Mutating a minibinder against an Endozoicomonas DUF3768 protein

The target is a DUF3768 domain-containing protein from Endozoicomonas.

Target sequence: MSEIVKYNDLIRQSLLNLTIKQQLEKAGCRYEINMTASVHHAIENKTGLLQAIAAFDQFNEENDPYGEHDFLNFTFEGHTINAKFDYYAPDLEHGSEDPEDLNKTVRVLTIMLARDYS

Starting minibinder: MTEEKLREIRKEIYEKIMEAIKKSDDRPDINIEELLTIILKLADENGLMPYLNAFLNEMDDIVERYRR

Modelled complex:
């Protein structure tokens, strides 16, 4: 399993799990979790949303052709949710030179409604 | 749980949300990882996990007010 898939899964699974958040910190995995204003406003059961993202496993060759688990799309409270990873260099301005390398990468998960940027 | 203890926890959450909003200046989204960690720790330590969603929704009210 590549470092990309491994840490994308762990970051999602860490959303409501302090033990996994501690594992990520100990491993030196740098990451951010961002939520758009639309999600803040529209979703009433935030705990349920975060649980659904953490538990998501509906990846297949059609929606995840590179096997990175870097994009989720599903319906929650009548909204279409997108959760997407991007890989930045430590400056958070440029893309990572090597997303497999924890020392060169900040992994950014953004939780949004599909209408926000698509 | 007493109303007084709950009020103290909400105050601490409010202060952390304000810090996160200031760090997110000019961004269209808010980095919630530090907030999630703090809220989870406070809820777990005080036996308040059933109130977790209420704490997360309070974050939304503050974010909405300051981003508009």

Every structure and outcome here reflects how a prediction model sees the interface, and none is a laboratory measurement.

The first variant puts Leu52Asp, Leu56Phe and Arg67Leu into the binder's third helix, and computed binding goes down sharply. In the starting design, our baseline, Leu52 rests on target Thr47 and Leu56 on target Lys46, while Arg67 only grazes target Ala37. The variant cannot be placed reliably, perhaps because a charge and a bulky ring disturb the leucines' packing.

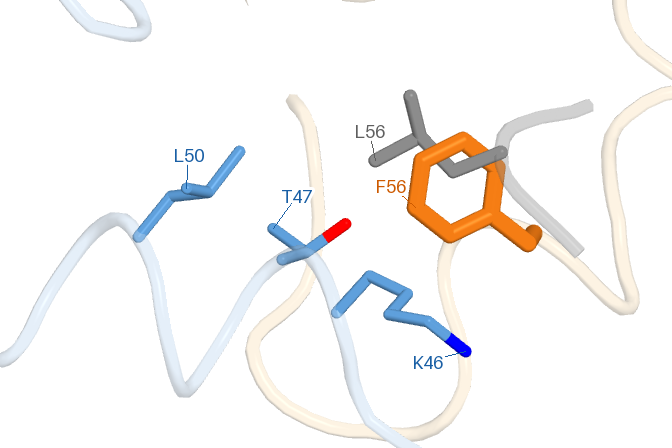
Leu56Phe overlaid on the baseline pose, with the old side chain gray, the new one orange and target Lys46, Thr47 and Leu50 blue. In every panel, a dashed line is a polar contact in that particular model; the text goes by what most predictions agree on, which may be fewer bonds.

Arg27Asn, Leu36Ala and Asn53Lys, again made on the starting design, are predicted to diminish binding. No clear pose emerges. Alanine probably falls short of target Leu50, which Leu36 reaches, and lysine brings a positive charge where Asn53 hydrogen-bonds to the backbone of target Glu44, Lys46 and Thr47. Arg27, in a binder loop, has little contact to lose.

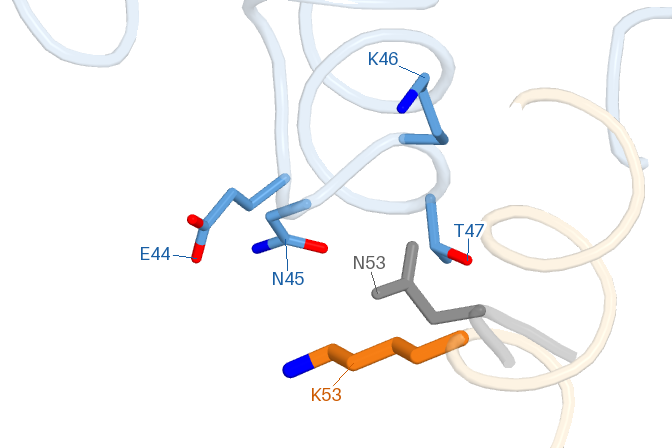
Asn53Lys overlaid on the baseline pose, beside target Glu44, Asn45, Lys46 and Thr47.

With Glu33Leu, Asp60Leu and Val63His, the modelled interface deteriorates and its geometry becomes uncertain. Glu33, in the binder's second helix, forms a salt bridge with target Lys21 and a hydrogen bond to target Tyr31. Binder Asp60 pairs similarly with target Lys46 and His40. Leucine can make none of these bonds, a plausible cause, whereas Val63 has no steady partner.

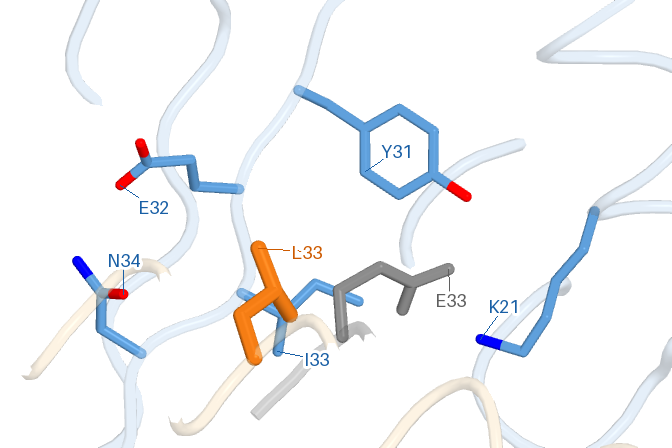
Glu33Leu superposed on the baseline pose, near target Lys21, Tyr31 and Ile33.

Combining Asp29Tyr with Leu52Ser is predicted to destabilize the complex. Asp29, on the binder's strand, lies against target Asn34 and Thr36. A ring may fit poorly there, or serine may cover target Thr47 less well than leucine does, but without a dependable pose both remain guesses.

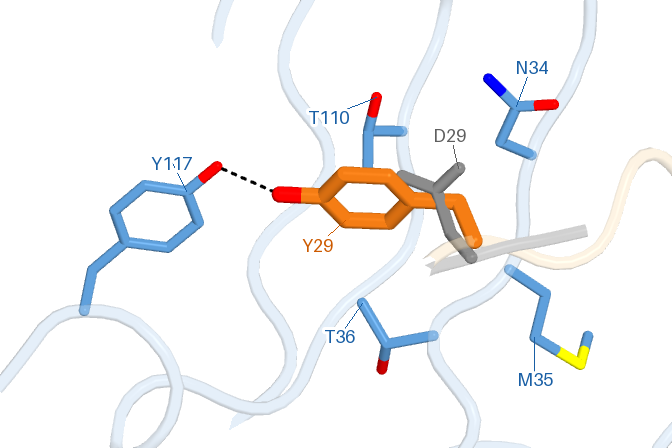
Asp29Tyr beside target Asn34, Met35 and Thr36.

Ile32Ala, Glu33Asp and Thr37Phe all fall in the second helix, and computed binding goes down. The binder's placement is unresolved. Alanine removes most of the side chain that nestles against target Ile33 and Met35, and aspartate may be too short to reach target Lys21 and Tyr31. Phenylalanine adds bulk where Thr37 just brushes target Leu18 and Lys21.

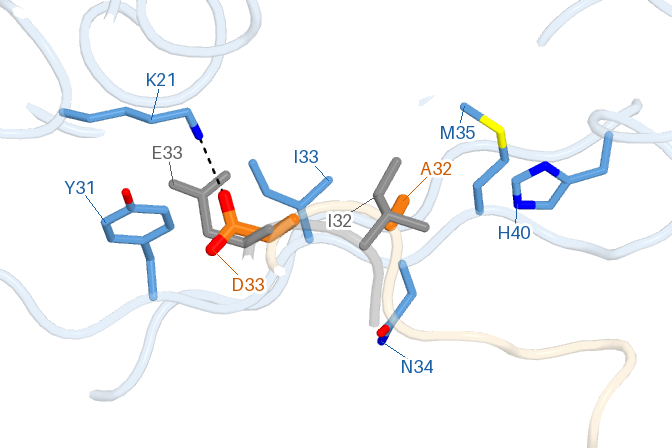
Glu33Asp and Ile32Ala with target Lys21, Tyr31, Ile33 and Met35.

Ile30Pro, Leu40Phe and Arg67Met are predicted to diminish binding greatly, leaving no trustworthy pose. Binder Ile30 shares a backbone hydrogen bond with target Met35, and proline, lacking an amide hydrogen, probably disrupts that strand pairing. Phenylalanine could also crowd target Leu16 and Leu18, where Leu40 sits. The arginine being replaced hardly meets the target.

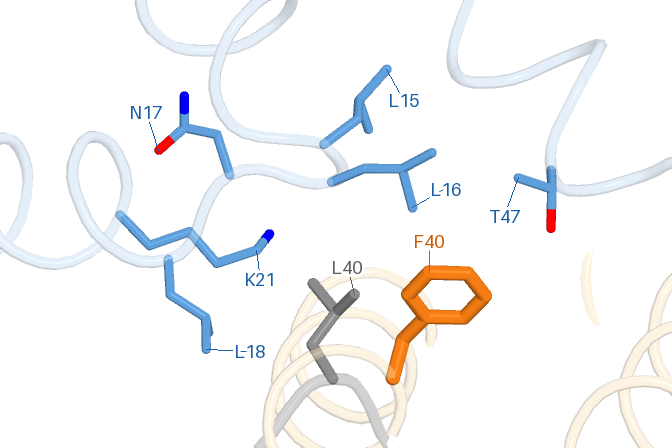
Leu40Phe overlaid on the baseline pose, near target Leu16, Leu18 and Lys21.

With Asp29Leu, Asn31Phe and Glu33Asp, the modelled interface deteriorates severely. Two polar strand residues near target Asn34 turn hydrophobic, and the acid that reaches target Lys21 is shortened again. Both variants carrying Glu33Asp lose ground, but with companion mutations and no settled structure, its share is unknown.

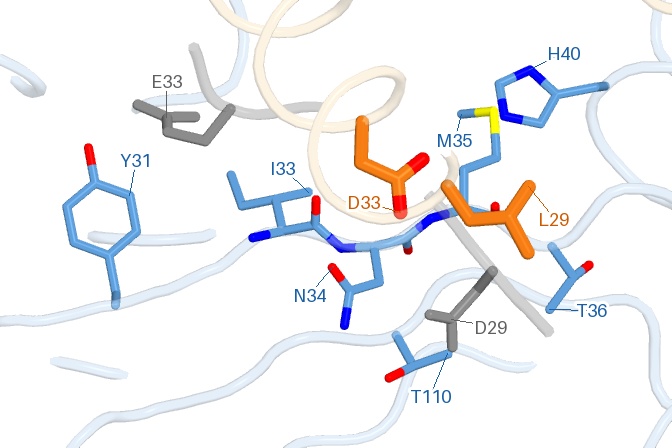
Glu33Asp and Asp29Leu superposed on the baseline pose, with target Tyr31, Ile33, Asn34 and Thr36.

Asn53Glu and Glu64Asp, both in the third helix, are predicted to boost binding greatly, and this variant becomes the baseline. Glu53 gives up the asparagine's hydrogen bonds to the target backbone and leans on target Thr47, while Asp64 only skims target His40 and His41. Binder Asn57 also loses its hydrogen bonds, and Leu56 leaves target Lys46. The gains come in the second helix, where Glu33 adds a backbone hydrogen bond with target Ile33, Leu40 reaches target Lys21, and Asp44 meets target Leu18. The binder seems to settle more firmly on that helix, though neither mutation can be credited alone.

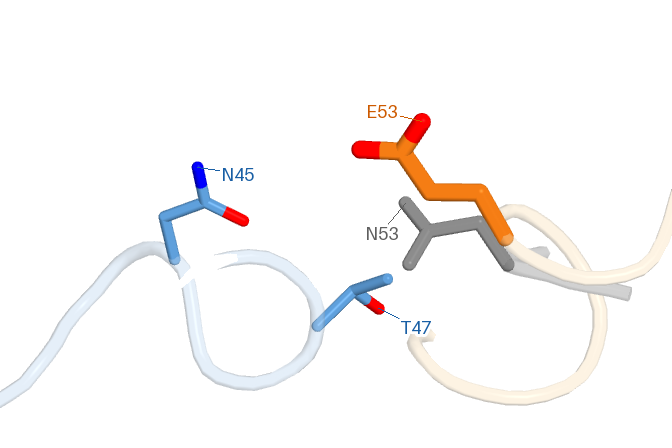
Asn53Glu beside target Asn45 and Thr47, with the old binder overlaid on the new pose.

On this new baseline, Asp29Trp, Ile32Tyr and Leu56Thr send computed binding down. Trp29 touches target Asn34 instead of Thr36. Tyr32 keeps the isoleucine's contacts, reaches target Leu50 and hydrogen-bonds to target His40, while Thr56 exchanges packing on target Thr47 for a hydrogen bond. The salt bridge to target Lys46 passes from binder Asp60 to Asp64, and binder Arg27 loses one with target Glu32. The added contacts apparently do not repay the rearrangement.

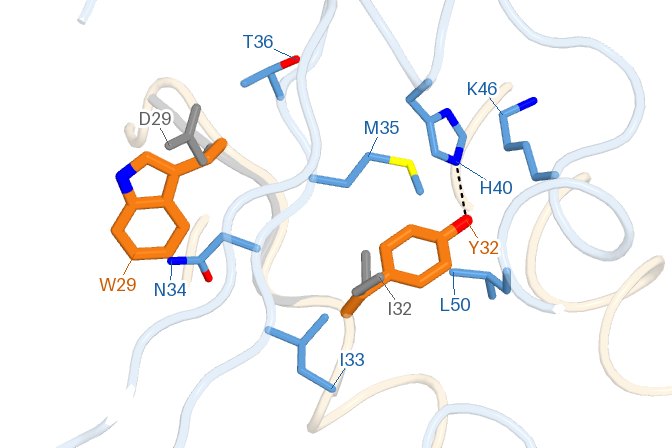
Ile32Tyr and Asp29Trp among target Ile33, Asn34, Met35, His40 and Leu50.

Ile9Val, Leu56Val and Asp60Ser are predicted to destabilize the complex substantially, and no convincing arrangement is found. Ile9, in the first helix, has no regular target contact. Valine may not reach target Thr47 as Leu56 does, just as serine removes the charge paired with target Lys46, so neighboring supports could weaken together.

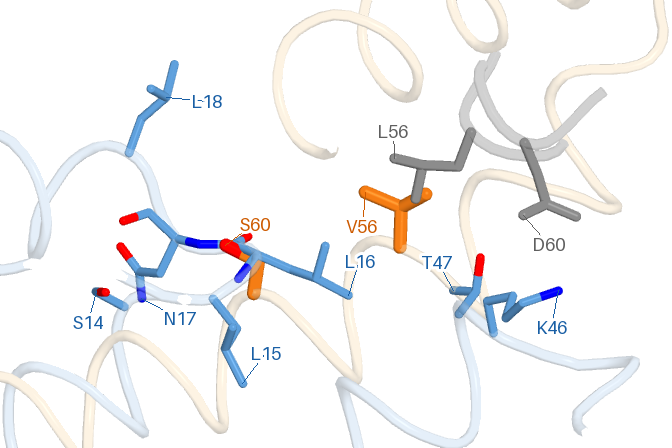
Asp60Ser and Leu56Val overlaid on the baseline pose, near target Leu16, Lys46 and Thr47.

With Ile21Met, Asp29Leu and Arg67Leu, the modelled interface improves, and all three join the baseline. Leu29 lies on target Asn34 where the aspartate met target Thr36, and Leu67 covers target His40 and His41, which the arginine did not steadily engage. Met21, in the first helix, makes no lasting contact. Binder Ile32 gains packing on target Asn34 and Asp64 a backbone hydrogen bond to target His40, although Arg27 loses its salt bridge. Extra nonpolar packing is a reasonable explanation. Both leucines appeared in earlier losing variants, so a failed combination does not condemn each member.

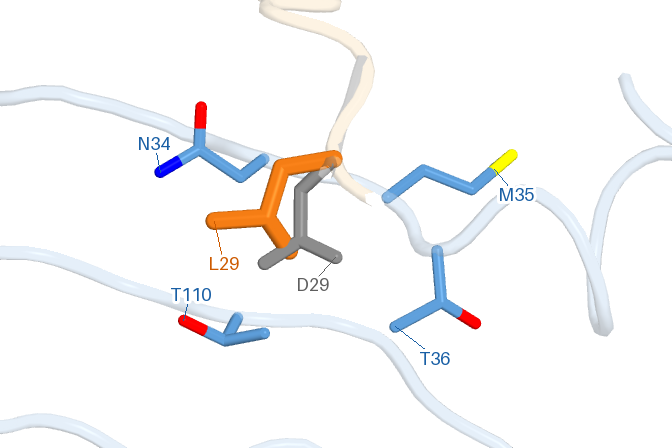
Asp29Leu beside target Asn34, Met35, Thr36 and Thr110.

Next come Leu40Phe, Val63Pro and Asp64Arg, and computed binding goes down steeply. There is no reliable pose to inspect, but proline probably distorts the third helix where Val63 and Asp64 engage target His40, and arginine reverses the charge there. Phenylalanine may again be too large for the leucine's place against target Leu16, Leu18 and Lys21.

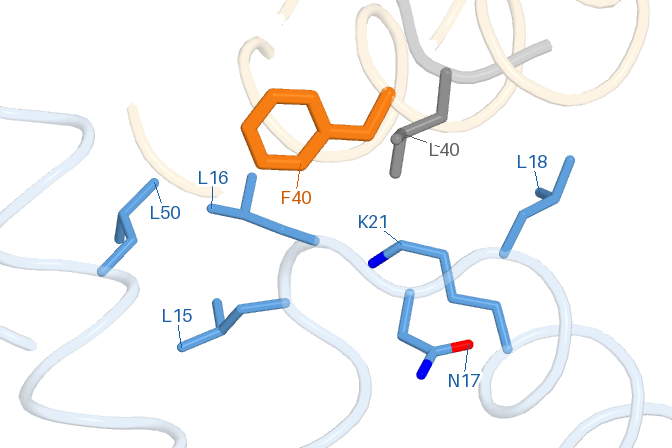
Leu40Phe superposed on the baseline pose, among target Leu15, Leu16, Leu18 and Lys21.

The pair Ile30Val and Leu67Pro is predicted to diminish binding sharply. Val30 keeps the backbone bond with target Met35 but no longer reaches target His40, and Pro67 loses hold of target His40 and His41. Binder Asp64 drops a hydrogen bond to that same His40, and Ile32 leaves target Asn34. The losses converge on target His40, suggesting that enclosing it matters.

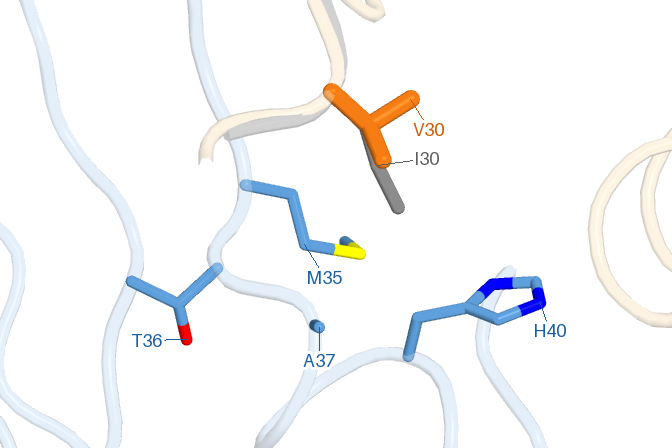
Ile30Val with target Met35, Thr36, Ala37 and His40.

Under Ile9Val, Met21Gln and Leu29His, the modelled interface deteriorates greatly. The contacts do not explain this: His29 retains target Asn34 and adds target Thr36, and neither first-helix position steadily touches the target before or after. Those two mutations might weaken the binder's own hydrophobic packing.

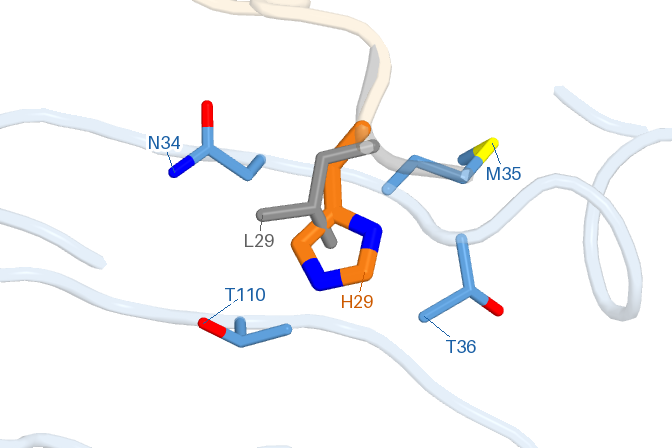
Leu29His beside target Asn34, Met35 and Thr36.

Ile32Met, Glu33Val and Asp44Gln are predicted to destabilize the complex severely, and the binder finds no definite position. Valine cannot reproduce the glutamate's bonds to target Lys21 and Tyr31. Flexible methionine may also fit less snugly than isoleucine along target Ile33, Asn34 and Met35, while glutamine alters a contact with target Leu18.

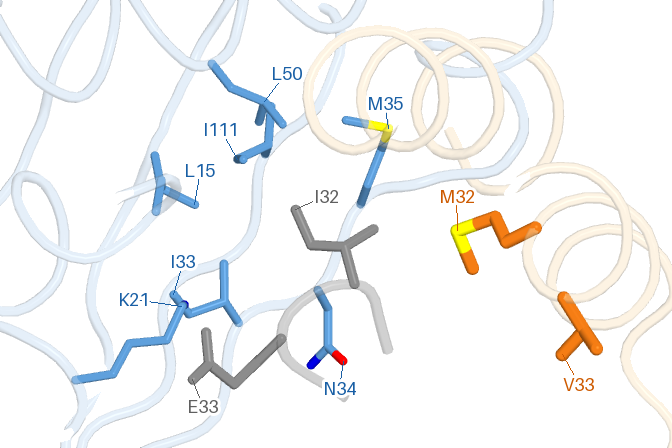
Ile32Met and Glu33Val overlaid on the baseline pose, near target Lys21, Ile33, Asn34 and Met35.

With Ser24Asn, Leu56Ile and Asp60Ser, computed binding goes up, and the baseline takes all three. Leu56 by now rests on target Leu16, and isoleucine touches both that residue and target Thr47. Ser60 hydrogen-bonds to target Lys46, replacing the aspartate's salt bridge there and its bond to target His40. Asn24, in a loop, has no consistent partner. Binder Asp64 and Leu67 each lose a contact with target His40, and Glu33 loses packing on target Lys21. The isoleucine's broader reach may outweigh these costs, which could also explain why Asp60Ser fared poorly alongside the smaller Val56, though that variant differed elsewhere too.

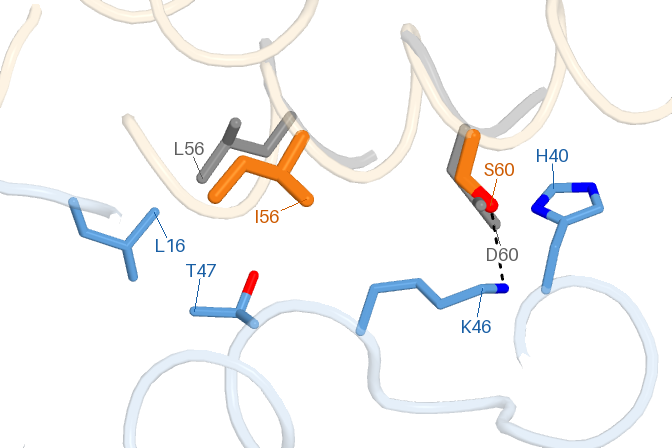
Leu56Ile and Asp60Ser with target Leu16, His40, Lys46 and Thr47.

Asn31Tyr and Ile56Leu together are predicted to diminish binding greatly, with the pose left in doubt. The reversion may sacrifice the isoleucine's span across target Leu16 and Thr47, yet leucine served in earlier baselines. That casts suspicion on the ring at strand position 31, where asparagine only lightly meets target Ile33 and Asn34.

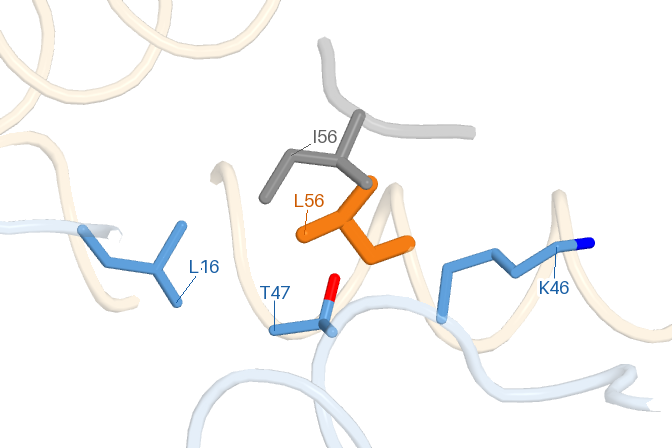
Ile56Leu superposed on the baseline pose, near target Leu16, Lys46 and Thr47.

The best design overall therefore carries Ile21Met, Ser24Asn, Asp29Leu, Asn53Glu, Leu56Ile, Asp60Ser, Glu64Asp and Arg67Leu. Its computed binding is far better than that of the starting design, and its interface is predicted with confidence.

Final sequence: MTEEKLREIRKEIYEKIMEAMKKNDDRPLINIEELLTIILKLADENGLMPYLEAFINEMSDIVDRYLR

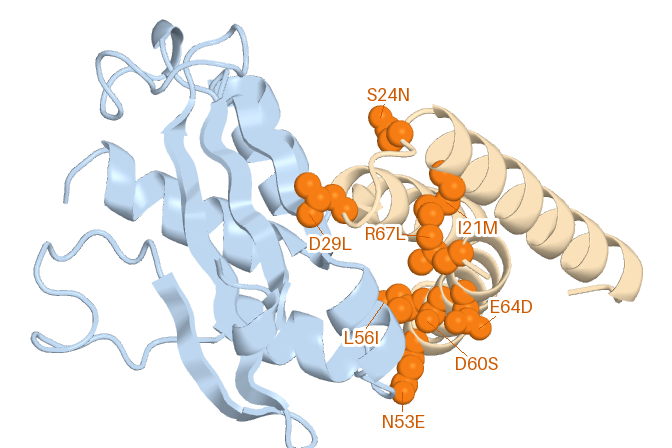
The whole final complex, with the target pale blue, the binder pale orange and side chains that differ from the start as orange spheres.

The predictions favor a binder that pairs backbone to backbone along the target's strand and just beyond it, with binder Pro28 bonded to target Ala37, Ile30 to target Met35, and Ile32 and Glu33 to target Ile33. They favor isoleucine at binder positions 30 and 32, leucine at 29, and a full-length glutamate at 33 for target Lys21 and Tyr31. Aliphatic side chains suit the hydrophobic patch, with binder Leu36 on target Leu15 and Leu50, Leu40 on target Leu16 and Leu18, and Ile56 between target Leu16 and Thr47. A small polar residue at binder position 60 serves target Lys46, while binder Ile30, Val63, Asp64 and Leu67 gather around target His40 and His41. Glu53 with Asp64 brings the one large predicted gain.

The predictions disfavor proline at binder positions 30, 63 and 67, aromatic rings at 29, 31, 32 and 40, a shorter or uncharged residue at 33, and polar replacements for Leu52. Each of these was tried only alongside other mutations, so they are best treated as cautions.